# Fitting a minibinder to a PspA-associated domain-containing protein

Our starting point was a three-helix, 79-residue minibinder, resting its third helix against the target, a PspA-associated domain-containing protein.

Starting binder: SALQEKKIMKRFRKLAKEFEKFVKEAPESEELEKLKKLHKKLVKIFTKKEYESIEHALDNLDFFEYKYMRLKKKVRRAQ

Target: MIIRIMGEGQFDVENVDQDLLQKYDNQVEDAVNAGNEEAARTALKALHEYVTANGKAVADDYLGSSDVVIPFVDATLAEIAELLTGEGFIPDPA

Structure prediction before any mutation:
Amino acid sequence: MIIRIMGEGQFDVENVDQDLLQKYDNQVEDAVNAGNEEAARTALKALHEYVTANGKAVADDYLGSSDVVIPFVDATLAEIAELLTGEGFIPDPA
Amino acid sequence: SALQEKKIMKRFRKLAKEFEKFVKEAPESEELEKLKKLHKKLVKIFTKKEYESIEHALDNLDFFEYKYMRLKKKVRRAQ
């Protein structure tokens, strides 16, 4: 699975802890559902840091699609909500 | 580079054509209307080459594609 972080590039997360990835994703969704912009930005930053630290950066000359797009670290609640579903950014395998 | 621009333009054109067909068949929804607006913005960026970099172009292209694919999946599941 390839995730694009807007402004940062693409990351391959096939070999990360998928439950932990989903936990970070859920924290963003929970904060947005609570209407708490500060909590949502903090949770989004934590998700960014997890993906960048544990994922494999994809070379800049790769021009292919991403399976998931995560917004800029300083995105507004509205911008974050545009990319969320009832399943967060990262869809369940079911 | 000019080669990279050709590749992203080809990807954009294919996606835009696919979306135009989808709009004709998809049920009306607020999500679809927002996606149509995003598509118009994307078309402007790519046809006028108003992107600041290849990365900026890919950010916008991937953002649109991701939202489109999620809506497409929802529509398929509802049918």
């Amino acid at each position: 699975m390839i995730i694009r972080i807007m402004g940062e590039g693409q990351f391959d997360v096939e070999n990360v802890d998928q439950d932990l990835l989903q936990k970070y994703d859920n924290q963003v969704e929970d904060a947005v559902n609570a209407g708490n912009e500060e909590a949502a930005r903090t949770a989004l930053k934590a998700l960014h840091e997890y993906v960048t630290a544990n994922g494999k950066a994809v070379a800049d000359d790769y021009l292919g699609s991403s399976d998931v797009v995560i917004p800029f670290v300083d995105a507004t609640l509205a911008e974050i909500a545009e990319l969320l579903t009832g399943e967060g950014f990262i869809p369940d395998p079911a | 580079s000019a080669l990279q621009e050709k590749k992203i333009m080809k990807r954009f054109r294919k996606l835009a054509k696919e979306f135009e067909k989808f709009v004709k068949e998809a049920p009306e929804s607020e999500e679809l209307e927002k996606l149509k607006k995003l598509h118009k913005k994307l078309v402007k960026i790519f046809t006028k080459k108003e992107y600041e970099s290849i990365e900026h172009a890919l950010d916008n292209l991937d953002f649109f594609e991701y939202k489109y694919m999620r809506l497409k999946k929802k529509v398929r599941r509802a049918q």

Helix 3 reached from target R4 and M6, across V69, to L83 and F89, while helix 1 held the target's loop around L63. Every structure and outcome here was computed from models of the pair, not measured. Each mutant was built on, and compared with, the best design so far.

## 1. E55G, F63V, Y66F

Let's begin on helix 3. Binder E55 grazed the target, F63 lay against target M6 and L83, and Y66 covered target D67–V69 and L83, hydrogen-bonding to F89's backbone. Predicted affinity decreased. V63 lost target L83, and F66, lacking the hydroxyl, lost the hydrogen bond. Either loss, or glycine loosening the helix, could have been responsible.

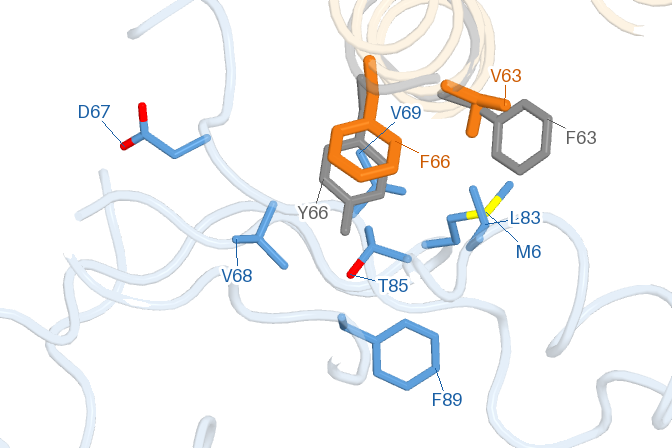
Y66F and F63V near target M6, L83 and F89, with old side chains gray, new ones orange and target residues blue. Throughout, dashed lines are the polar contacts of just the one model drawn; the text goes by what most predictions agree on, which may be fewer bonds.

## 2. I8L, L58D

Binder I8 and L58, on helices 1 and 3, both touched target L63. Computed binding went down sharply, and the binder could not be placed reliably. A charge beside that leucine was plausibly costly, though I8L may have contributed.

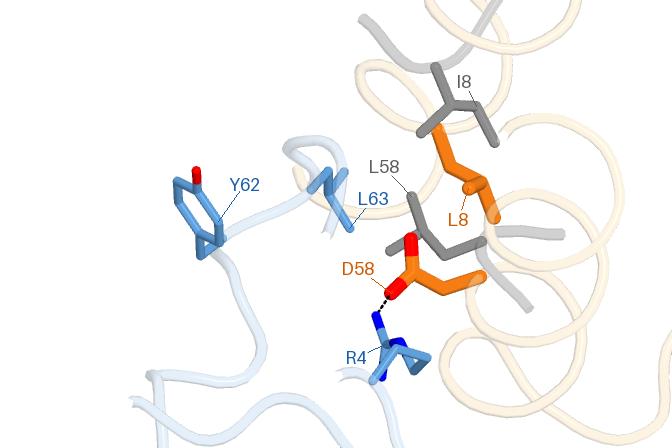
L58D and I8L near target R4, Y62 and L63.

## 3. D62S, R77N

On helix 3, D62 formed a salt bridge with target R4 and a hydrogen bond with S66; binder R77 only brushed target E87. Predicted affinity decreased. With no dependable structure to inspect, we can only suspect the missing aspartate charge.

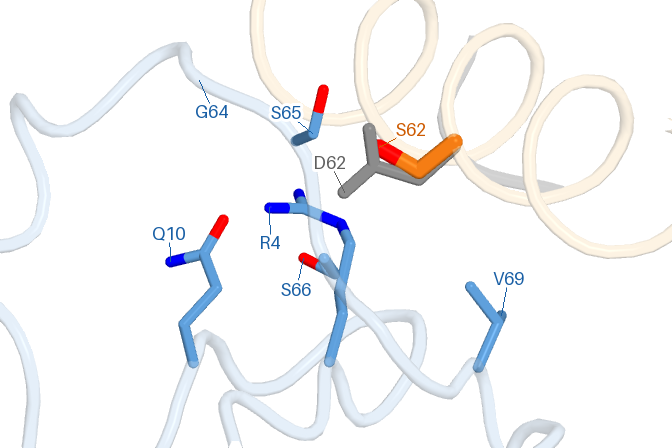
D62S near target R4 and S66.

## 4. D62S, F63G, R77N

Now take the same pair and also remove binder F63's ring from target M6 and L83. Computed binding went down. S62 and G63 hardly reached the target, suggesting that new contacts from binder E55, L58 and K67 could not replace the salt bridge.

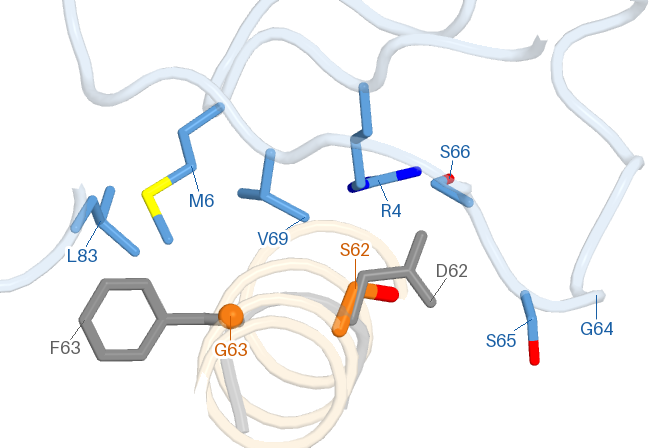
D62S and F63G near target R4, M6, S66 and L83.

## 5. I8V, R11H

On helix 1, I8 touched target L63, and R11 hydrogen-bonded to the backbone of target L63 and G64. Predicted affinity decreased greatly, leaving the binder's placement uncertain. Histidine probably lacked arginine's reach, and valine offered less packing surface.

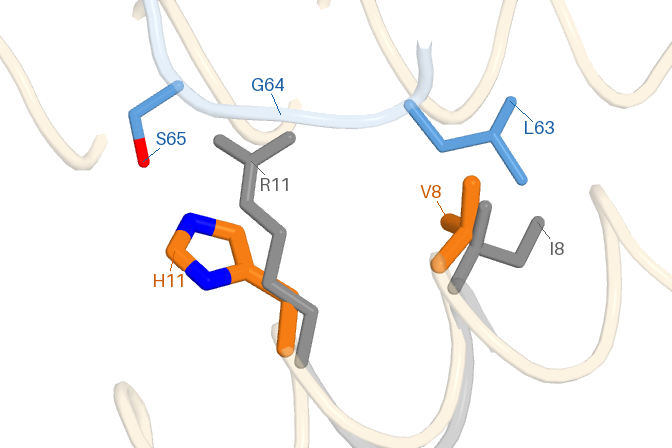
R11H and I8V, laid onto the earlier pose, near target L63, G64 and S65.

## 6. K67L, R70K

On helix 3, K67 made a salt bridge with target E82 and touched L83, while binder R70 hydrogen-bonded to target L83, T85 and G88. Computed binding went up, and both substitutions were kept. L67 packed against target E82 and L83; K70 retained arginine's partners and added the backbone of target L84. Hydrophobic packing, a compact amine fitting among carbonyls, or both may have helped.

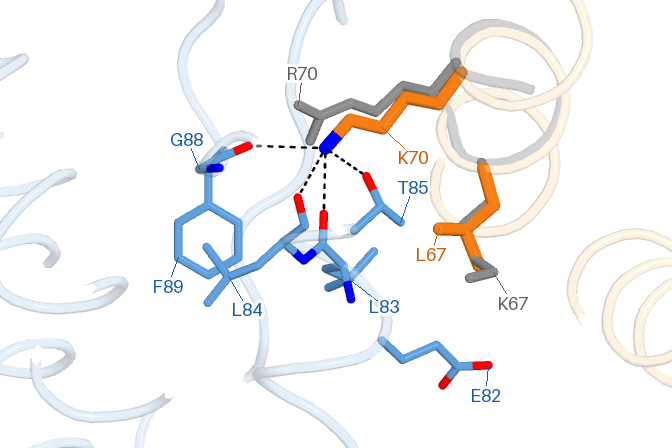
R70K and K67L near target E82–T85 and G88.

## 7. R11S, L58F, F63I

Binder R11 held target L63–S65, L58 touched target L63, and F63 met target M6 and L83. There was a large decrease in predicted affinity, and no trustworthy arrangement emerged. Short serine probably could not span the loop, although either hydrophobic replacement might also have fitted badly.

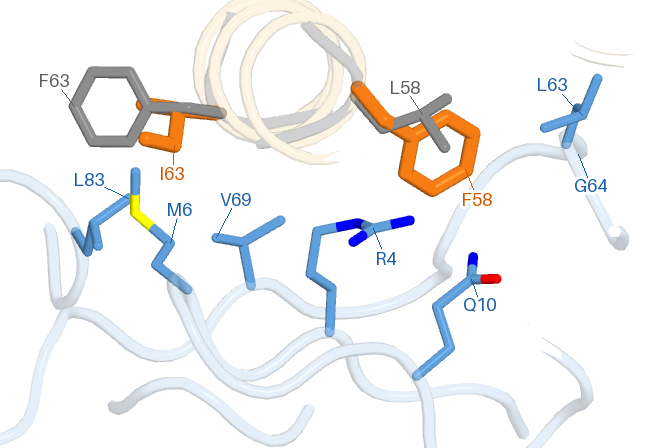
L58F and F63I, laid onto the earlier pose, near target M6, L63 and L83.

## 8. Q4K, F63A

Binder Q4, early in helix 1, leaned on target L63, and F63 on target M6 and L83. Predicted affinity increased, so both carried forward. K4 touched target D61 as well as L63, perhaps benefiting from the acidic neighborhood. A63 merely skimmed target V69, and binder L58 lost target L63. Notice that the ring was dispensable here, although we cannot say its removal helped.

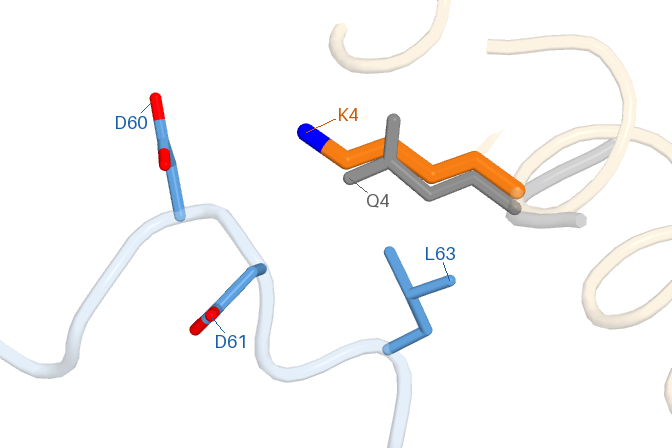
Q4K near target D60, D61 and L63.

## 9. D59T, Y66H

On helix 3, D59 paired with target R4, touched M6 and hydrogen-bonded to G7's backbone. Binder Y66 spanned target D67–V69, L83 and F89. Computed binding went far down, with no reliable placement. Losing a charge and a broad ring together probably undermined two anchors.

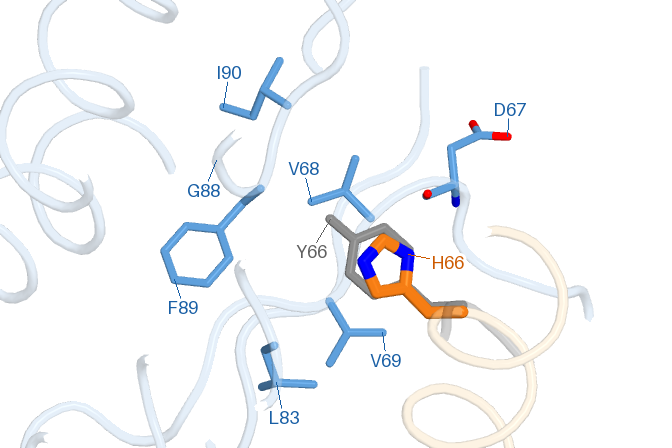
Y66H near target V69, L83 and F89.

## 10. K7Q, K17A, K41E

Binder K7 touched target L63; K17 and K41, on helices 1 and 2, had no lasting target partners. Predicted affinity was essentially unchanged, and nothing was kept. Q7 still touched L63, suggesting that this contact needed no charge.

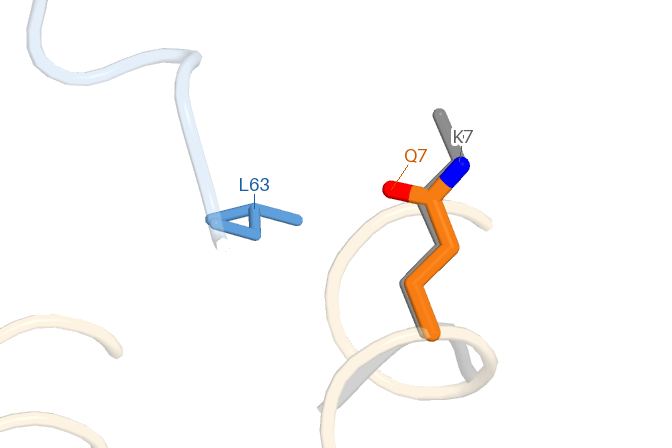
K7Q beside target L63.

## 11. K7Q, E55M, H56E

Binder K7 again started against target L63. Early in helix 3, E55 touched target G7 and hydrogen-bonded to E8's backbone, while binder H56 had no steady partner. Computed binding went up, and all three stayed. Q7 kept its contact, M55 lay against target G7 and E8, and E56 remained free. Since K7Q had appeared in a neutral mutant, methionine's flexible, nonpolar packing is a plausible explanation, but H56E cannot be excluded.

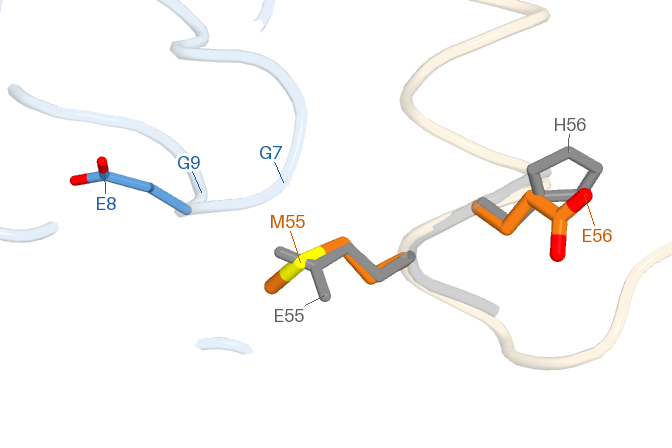
E55M and H56E near target G7, E8 and G9.

## 12. L38K, E52K

Neither binder L38, on helix 2, nor E52, in a loop, consistently touched the target. Predicted affinity increased, and the pair was retained. K38 formed a salt bridge with target E82, while K52 found no partner. The bridge was the likelier contributor, though extra positive charge may generally suit this acidic target.

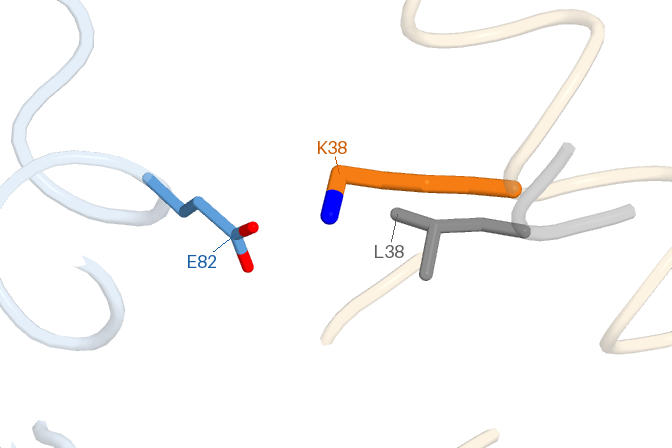
L38K beside target E82.

## 13. E31I, D62Y, A63G

Binder E31, on helix 2, grazed target T85; D62 engaged target R4 and S66; A63 skimmed target V69 and L83. Computed binding went down steeply, and the modeled placement was unreliable. As with serine earlier, losing the charge at binder position 62 was a likely cause, perhaps compounded by tyrosine's bulk and glycine's flexibility.

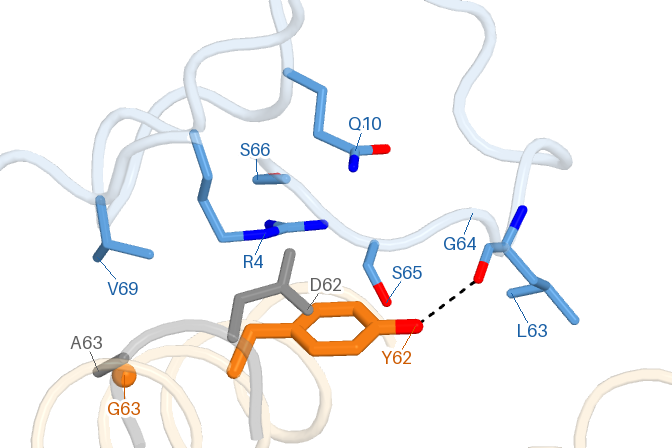
D62Y and A63G near target R4, S66 and V69.

## 14. K4N, D59V

Binder K4 touched target D61 and L63, and D59 held target R4, M6 and G7. Predicted affinity decreased sharply. Neither replacement maintained contact, and binder M55 lost target G7 and E8. Both mutants lacking D59 thus suffered, consistent with an anchoring role, though neither changed it alone.

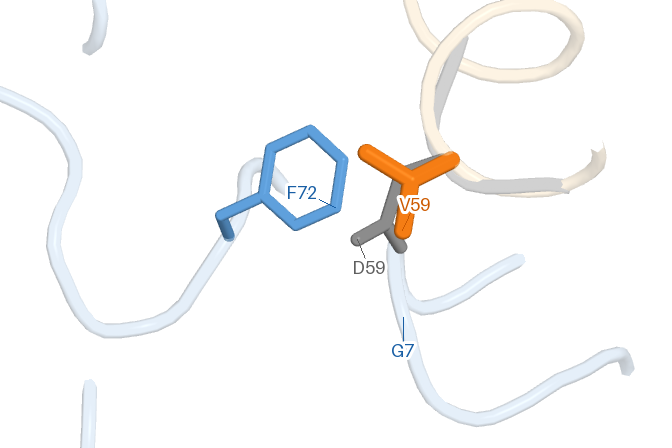
D59V near target G7 and F72, with the old binder laid onto the new pose.

## 15. A63I, Y66K

Binder A63 scarcely met the target, whereas Y66 covered target D67–V69, L83 and F89. Computed binding went down a long way. I63 reached target M6 and L83, but K66 only touched target V69 and hydrogen-bonded to D67's backbone. The added packing apparently could not compensate for replacing a ring with a charge on this hydrophobic patch.

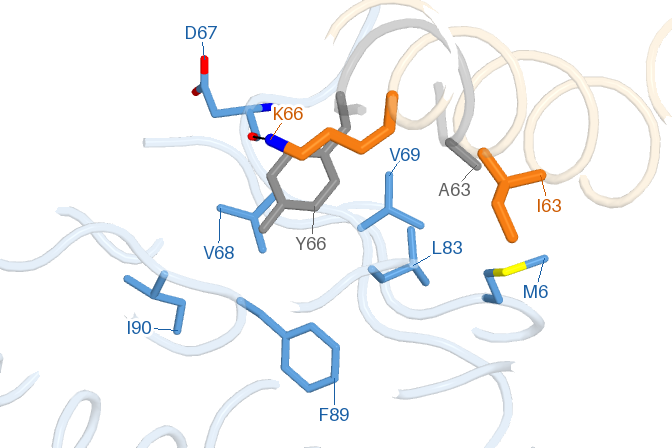
Y66K and A63I near target M6, D67, V69 and L83.

## 16. E31I, Y66W

Binder E31 brushed target T85, and Y66 sat on that same patch, hydrogen-bonded to target F89. The decrease in predicted affinity was large. I31 made no steady contact. W66 preserved most packing but bonded to target D67 instead of F89, and binder K70 lost its bond to target G88. Tyrosine's particular shape and hydroxyl probably mattered, though E31I was not tested separately.

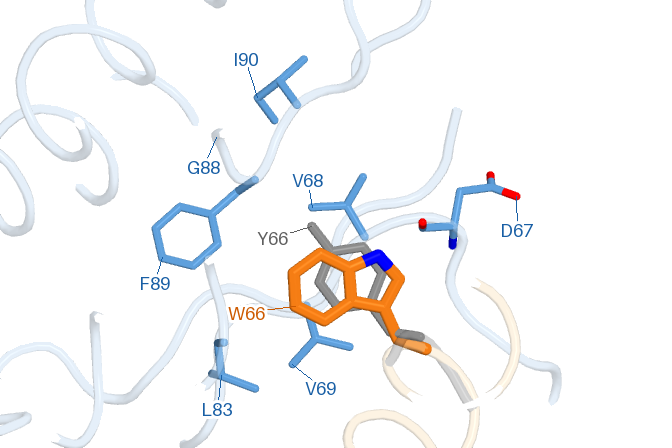
Y66W near target D67, G88 and F89.

## What the predictions favored

The best design overall was mutant 12, combining Q4K, K7Q, L38K, E52K, E55M, H56E, F63A, K67L and R70K. Its predicted affinity was far above the start's, with a confidently modeled interface.

Final binder: SALKEKQIMKRFRKLAKEFEKFVKEAPESEELEKLKKKHKKLVKIFTKKEYKSIMEALDNLDAFEYLYMKLKKKVRRAQ

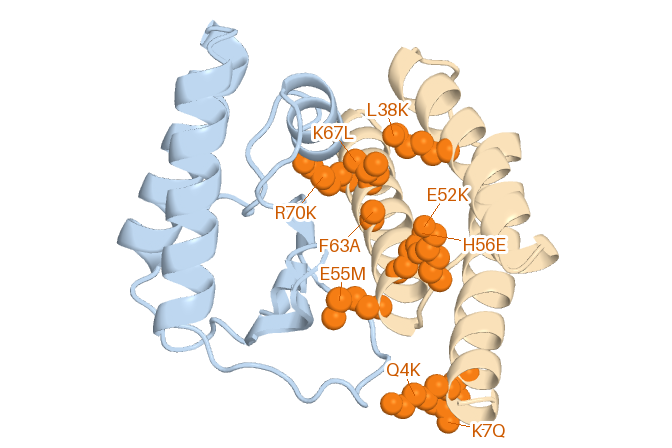
The final complex, with target pale blue, binder pale orange and substituted side chains as orange spheres.

So what does this target want? Because substitutions came in groups, individual roles remain inferences. The predictions favored binder aspartates at 59 and 62 to engage target R4, arginine at 11 to hold the target's L63–S65 loop, and tyrosine at 66 to cover the hydrophobic patch while bonding to target F89.

Around that core, they favored binder K4, Q7 and I8 against target L63, nonpolar side chains at 55 and 67, and lysines at 38, 70 and 74, facing target E82, the L83–G88 backbone and E87, respectively. Alanine sufficed at 63. They argued against neutralizing either aspartate, shortening the arginine or replacing the tyrosine, even with another aromatic, and more tentatively against a negative charge at 58 or glycine within helix 3.